Antibody mutations at the interface with a DUF2577 protein

The starting design is an antibody Fv set against the DUF2577 domain-containing protein of Chengkuizengella marina. All structures and binding effects here are computed, not measured.

Target: MKNIDKLAQMFKERENQDYIGVTIGNVISTSPLRISYGQSVILESRHLVISKTFFNSHAEKGDKVMMMPDNKLKKWYVIDTVVSM

Starting design: VH: EVQLQQSGAELVKPGASVKLSCTASGFILKYYQMHWVKQRPEQGLEWIGRILAAFDVRKYDPKFQGKATITADTSSNAAYLQLSSLTSEDTAVYFCARLGDGLDYWGQGTLVTVSS VL: DIVLTQSPASLAVSLGQRATISCRASESDDYKAAELLHWYQQKPGQPPKLLIYRASNLASGIPTRFSGSGSRTDFTLTINPVEADDVATYYCQQLSSKPDAFGGGTKLEIK

The predicted pose of the binder on its target:
Amino acid sequence: MKNIDKLAQMFKERENQDYIGVTIGNVISTSPLRISYGQSVILESRHLVISKTFFNSHAEKGDKVMMMPDNKLKKWYVIDTVVSM
Amino acid sequence: EVQLQQSGAELVKPGASVKLSCTASGFILKYYQMHWVKQRPEQGLEWIGRILAAFDVRKYDPKFQGKATITADTSSNAAYLQLSSLTSEDTAVYFCARLGDGLDYWGQGTLVTVSS
Amino acid sequence: DIVLTQSPASLAVSLGQRATISCRASESDDYKAAELLHWYQQKPGQPPKLLIYRASNLASGIPTRFSGSGSRTDFTLTINPVEADDVATYYCQQLSSKPDAFGGGTKLEIK
Repeated sequence: MKNIDKLAQMFKERENQDYIGVTIGNVISTSPLRISYGQSVILESRHLVISKTFFNSHAEKGDKVMMMPDNKLKKWYVIDTVVSM
Repeated sequence: EVQLQQSGAELVKPGASVKLSCTASGFILKYYQMHWVKQRPEQGLEWIGRILAAFDVRKYDPKFQGKATITADTSSNAAYLQLSSLTSEDTAVYFCARLGDGLDYWGQGTLVTVSS
Repeated sequence: DIVLTQSPASLAVSLGQRATISCRASESDDYKAAELLHWYQQKPGQPPKLLIYRASNLASGIPTRFSGSGSRTDFTLTINPVEADDVATYYCQQLSSKPDAFGGGTKLEIK
């Protein structure tokens, strides 16, 4: 079971616990695109939907991104890089 | 092993269009940013643009907007550069390159010659 | 837009000596200039080859006599000692949220 799938299952089993809303990811690779959430979850290209703004910014390793998951934690929407966080 | 194989040299007339190919082996192209670079005879390197095919997004240097069109075909593991309305200023070697920690793998280059 | 100015445009160095090539960016970084600054070697008839990535990291298979340093707007490629195989043109590149840029190149020759 992949880390993202394990996370989704944990939240489903808890049902009315914490919600993941807008959150911060860390870019760990730009090519191929990989973004960490927390200390142990790595989101790879198949888990991601990226904005054109994010792509055009030419993000680099170490950048922080504003993102949010779908209801099932299967897809993560990368909205934009953020600075001075 | 990672390789980028580019299509052969082109001799074309002014006003025509040409489409250059860059076929990847040893990695899945759509997950890497693929860059295109122009080098005129005995000149330096000029960045044209980049594509990230998995997300169908691309960006160009404004100088090449309208001149260059970058595409990819995931089934053939290839990227393409189309140049339109060719002039003598377009005579150059065109390279494709993969972005890793820098442009770590380059194709061999394709010479495009625009002559009357 | 970022303009990279390399100096000198050409350089003649004796075998065994040190070569130093400068790359200066026209702007202070958008945020992380060193993370986006790379060096390439190009020999006639060949594509460029990555030497140094992120200002100071040696690319795979590149001899340790190549090194890079610098930050913000000022970057340096050092070749020490220079060998005959190093005859080439050297380019810096900065990836950017603006159009990516290459320096004008520095041609290294053995004197």

Numbering runs sequentially along each chain. Heavy-chain loops cover target S31, P32 and F55 and a hydrophobic patch around L48, while light-chain loops face target S57, E60 and D63. Both chains meet target H58. The parent is the best design so far, initially this one.

1. Heavy-chain Y31 rests against target S45. If only mutations that improve binding are worth keeping, does Y31W qualify? Prediction: It doesn't; binding is flat. Tryptophan also reaches target R46, but heavy-chain F55 loses target L33, perhaps offsetting the gain.

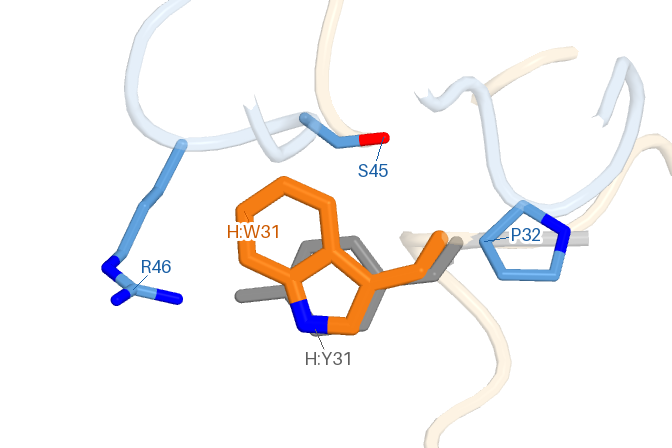
Heavy-chain Y31W, with the old side chain gray, the new one orange and target P32, S45 and R46 blue. Here and below, any dashes link polar atoms that lie close in one sampled model; only those that persist from model to model count as bonds in the text.

2. Light-chain E35 lies against target E60. How does affinity change with E35S? Prediction: Affinity rises, and this becomes the parent. Serine hydrogen-bonds to E60, probably replacing repulsion between two acids with a favorable contact.

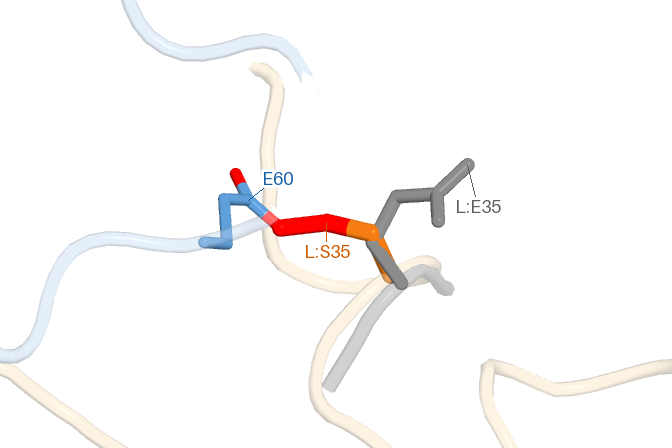
Light-chain E35S beside target E60.

3. Heavy-chain F55 nestles against target S45, L48 and I50. Does F55V make a weaker binder? Prediction: Yes, much weaker. The antibody cannot be placed reliably, so its new contacts are unknown. Valine is probably too small to cover this largely hydrophobic patch.

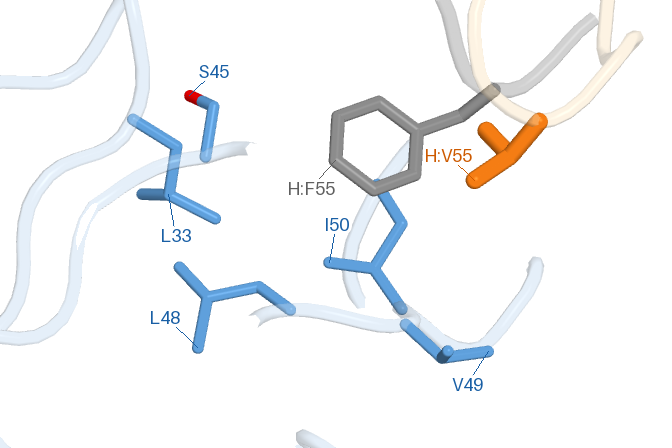
Heavy-chain F55V with target L33, S45, L48 and I50.

4. Heavy-chain L52 touches target F55. Is L52Y better, worse or the same as the parent? Prediction: About the same. Tyrosine keeps that contact, adds target L33 and hydrogen-bonds to the backbone of target T30 and L33. Light-chain S35 loses its bond to target E60, which may cancel the benefit.

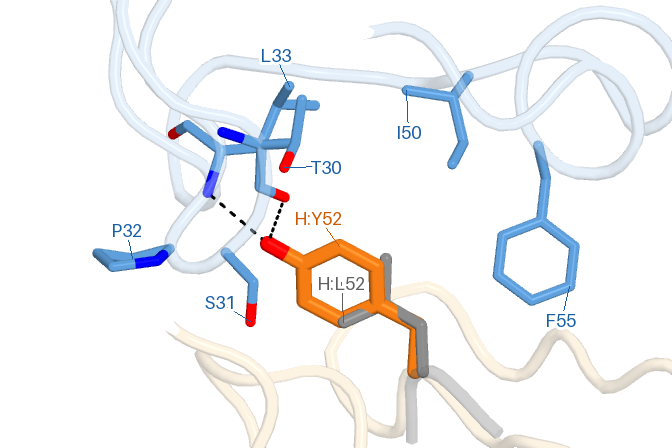
Heavy-chain L52Y with target T30, L33 and F55.

5. Heavy-chain Q33 makes a backbone hydrogen bond to target S31, while light-chain D30 has no lasting contact. Do Q33N and D30S together qualify as an improvement? Prediction: They do; binding goes up greatly, and both are carried forward. N33 only grazes target F55, and S30 stays clear. Target S31 loses contacts, but heavy-chain Y31 gains target P32 and light-chain R54 forms a salt bridge with target E60. That rearrangement may explain the gain, though neither mutation is tested alone.

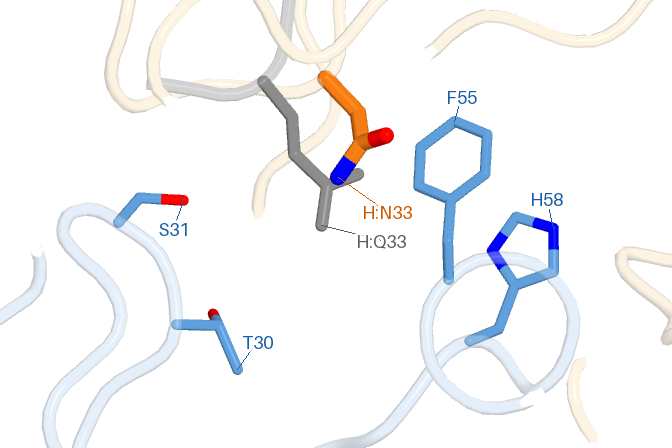
Heavy-chain Q33N with target S31 and F55.

6. Light-chain Y31 skims target N56 and S57. What happens to affinity with Y31M? Prediction: It holds steady, and the parent stays. Methionine makes no persistent contact, suggesting that the ring contributes little here.

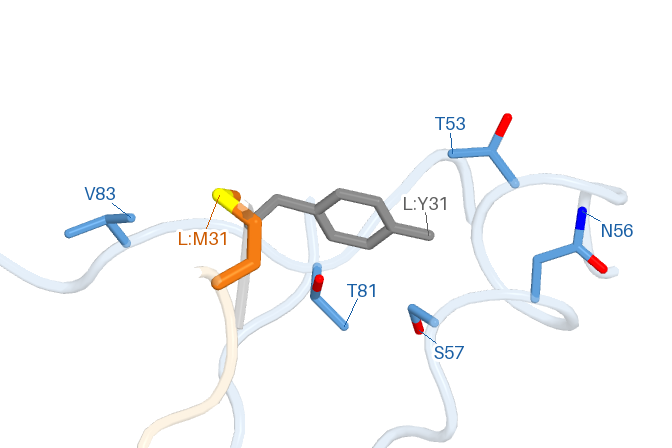
Light-chain Y31M with target N56 and S57.

7. Light-chain L36 lies against target H58 and E60. Does L36V weaken binding? Prediction: Yes, sharply. Valine keeps only E60, and light-chain R54 loses its salt bridge. Leucine's extra reach seems to support this part of the interface.

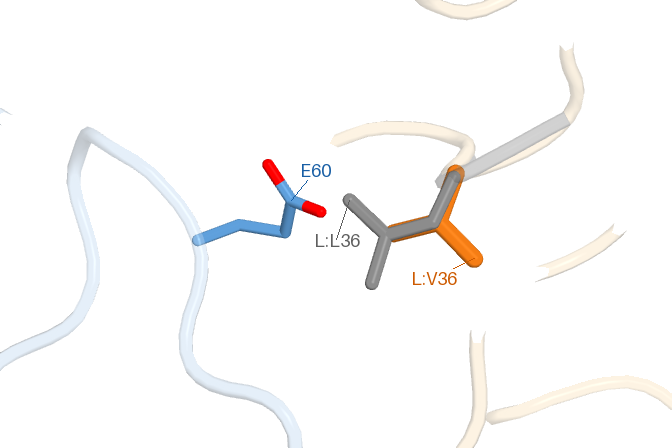
Light-chain L36V near target E60, with the old binder laid onto the new pose.

8. Heavy-chain Y31 touches target P32 and S45 and makes a backbone hydrogen bond to S31. Light-chain L37 and N57 have no stable contacts. How does a design with Y31D, L37F and N57T compare with the parent? Prediction: Better, and it becomes the parent. D31 keeps only P32, the other two remain off the target, and light-chain S35 again hydrogen-bonds to target E60. These contacts do not single out a cause.

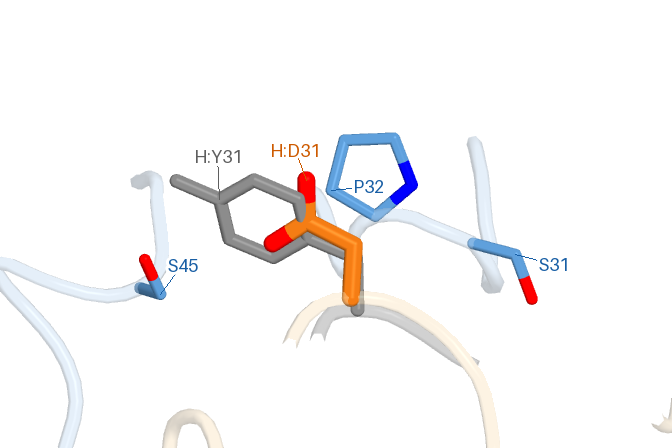
Heavy-chain Y31D with target S31, P32 and S45.

9. Heavy-chain N33 grazes target F55, while heavy-chain R50 hydrogen-bonds to that residue's backbone and touches both it and target H58. Light-chain L95 also meets H58. Do N33T, R50K and L95I earn a place by improving binding? Prediction: They don't; binding drops steeply. T33 makes a backbone bond to target S31, but K50 keeps only its packing against F55, and I95 scarcely reaches H58. A looser hold on H58 is a plausible cause.

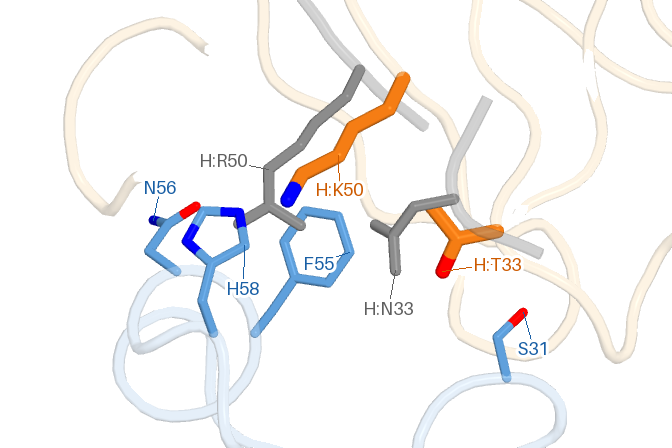
Heavy-chain R50K and N33T with target S31, F55 and H58.

10. Heavy-chain L52 touches target F55, and light-chain D100 hydrogen-bonds to target H58. How does affinity respond to L52F with D100N? Prediction: It falls a long way. F52 adds target L33, but N100 loses the hydrogen bond. Since tyrosine is tolerated at heavy-chain position 52, losing the acid is the likelier cause, though it is not isolated.

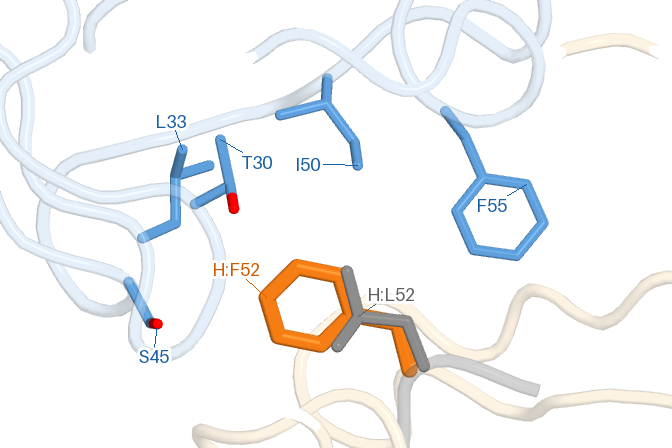
Heavy-chain L52F with target L33 and F55.

11. Light-chain L95 leans on target H58. Is the L95V design a weaker binder? Prediction: Yes, far weaker. Valine still touches H58, and new hydrogen bonds form there, but light-chain D100 loses its own and light-chain L36 leaves target E60. The shorter side chain may seat this target loop differently.

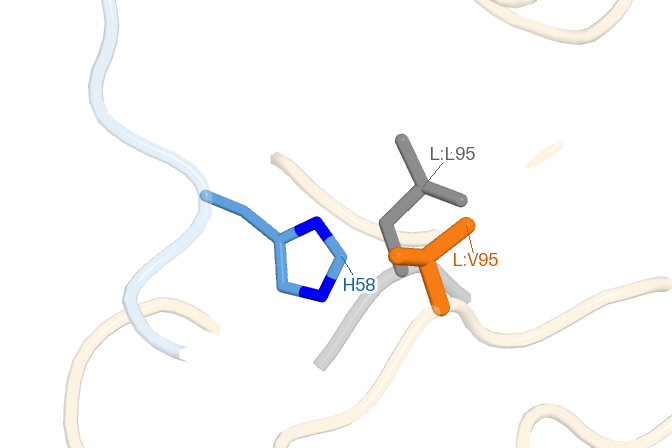
Light-chain L95V beside target H58.

12. Heavy-chain R50 holds target F55 and H58, while light-chain S96 brushes target N56 and H58. Is R50M with S96W better, worse or unchanged? Prediction: Much worse. The antibody shifts, with W96 against target F55 and H58 and M50 touching only F55. Methionine cannot replace arginine's hydrogen bond, and tryptophan's bulk may displace its neighbors.

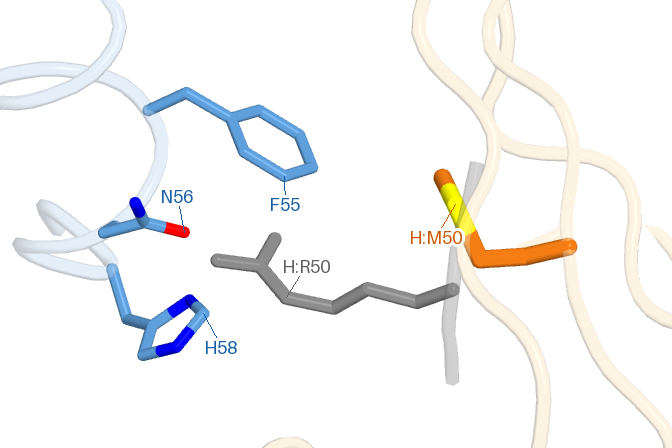
Heavy-chain R50M with target F55, N56 and H58.

13. Heavy-chain Y32 touches target S31, heavy-chain R58 makes a backbone hydrogen bond to target K52, and light-chain K32 forms salt bridges with target E60 and D63. Do Y32S, R58N and K32I qualify as an improvement? Prediction: They don't; binding goes far down. No dependable placement emerges. Losing the salt bridges could matter, but so could either heavy-chain mutation.

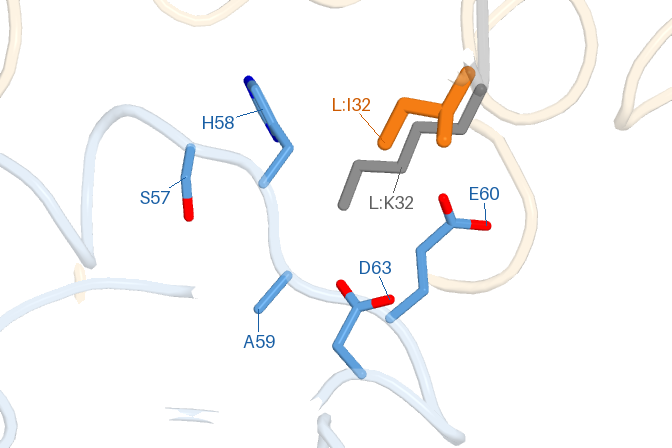
Light-chain K32I with target E60 and D63, the variant laid onto the parent's pose.

14. Heavy-chain R50 hydrogen-bonds to the backbone of target F55, and light-chain D100 to target H58. What do R50Q and D100E do to affinity? Prediction: It falls sharply. Q50 only brushes target F55, and E100 has no lasting contact. Glutamate keeps the charge but not the bond, suggesting that geometry matters, although the two effects cannot be separated.

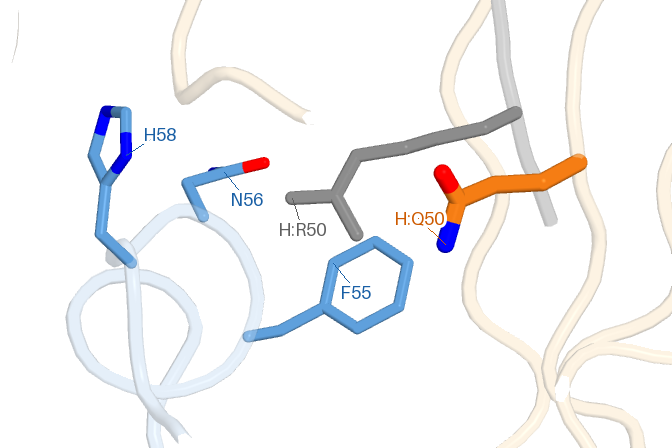
Heavy-chain R50Q with target F55, N56 and H58.

15. Heavy-chain D31 meets target P32, and light-chain L95 meets target H58. Do D31Q and L95W make a weaker binder? Prediction: Yes, by a wide margin. Both contacts persist, while light-chain L36 loses target E60. Tryptophan may crowd the loop, but the contacts explain little.

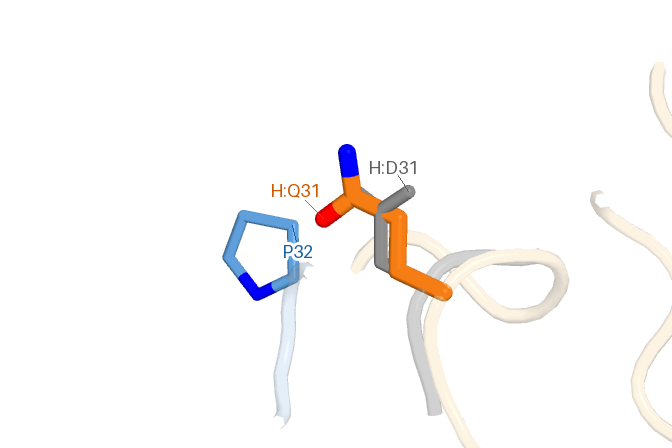
Heavy-chain D31Q beside target P32.

16. Heavy-chain R50 and light-chain L95 and D100 all contact target H58. Is a design with R50K, L95F and D100Y better, worse or the same? Prediction: Far worse. Y100 touches and hydrogen-bonds to H58, but F95 hardly reaches it, and K50 loses both H58 and the bond to target F55. Tyrosine apparently cannot make up for those losses.

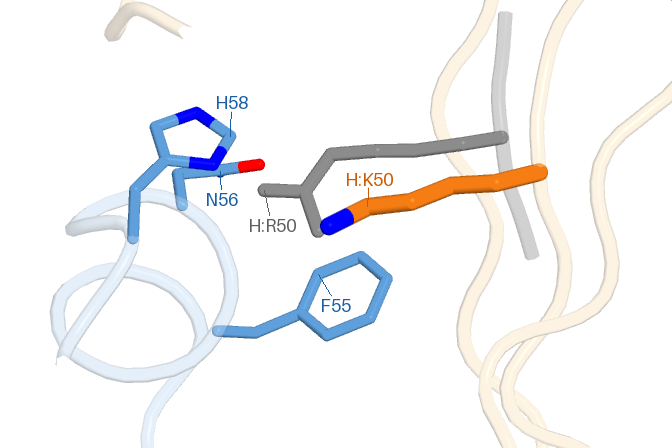
Heavy-chain R50K with target F55, N56 and H58.

Design 8 is the best overall, with a confidently modelled interface and far better predicted binding than the start. It carries heavy-chain Y31D and Q33N and light-chain D30S, E35S, L37F and N57T.

Final design: VH: EVQLQQSGAELVKPGASVKLSCTASGFILKDYNMHWVKQRPEQGLEWIGRILAAFDVRKYDPKFQGKATITADTSSNAAYLQLSSLTSEDTAVYFCARLGDGLDYWGQGTLVTVSS VL: DIVLTQSPASLAVSLGQRATISCRASESDSYKAASLFHWYQQKPGQPPKLLIYRASTLASGIPTRFSGSGSRTDFTLTINPVEADDVATYYCQQLSSKPDAFGGGTKLEIK

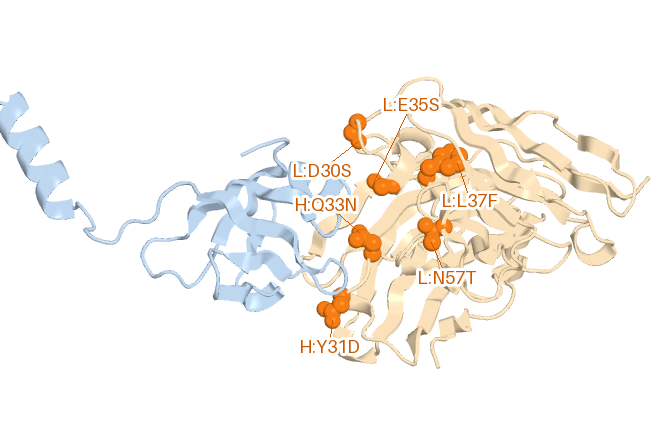
The final complex, with the target pale blue, the binder pale orange and side chains that differ from the start as orange spheres.

The predictions favor a large hydrophobic side chain like heavy-chain F55 over target L33, L48 and I50. Around target F55 and H58, they favor heavy-chain R50 and light-chain D100 as hydrogen-bond partners, though neither is mutated alone, together with leucines at light-chain positions 36 and 95. Near acidic target E60 and D63, they favor positive or small polar residues: light-chain K32, R54 and S35. Heavy-chain positions 31 and 52 and light-chain position 31 allow some variation. The changes they disfavor are an acid at light-chain position 35, valine in place of heavy-chain F55 or light-chain L36 or L95, and combinations that disturb the contacts around target H58.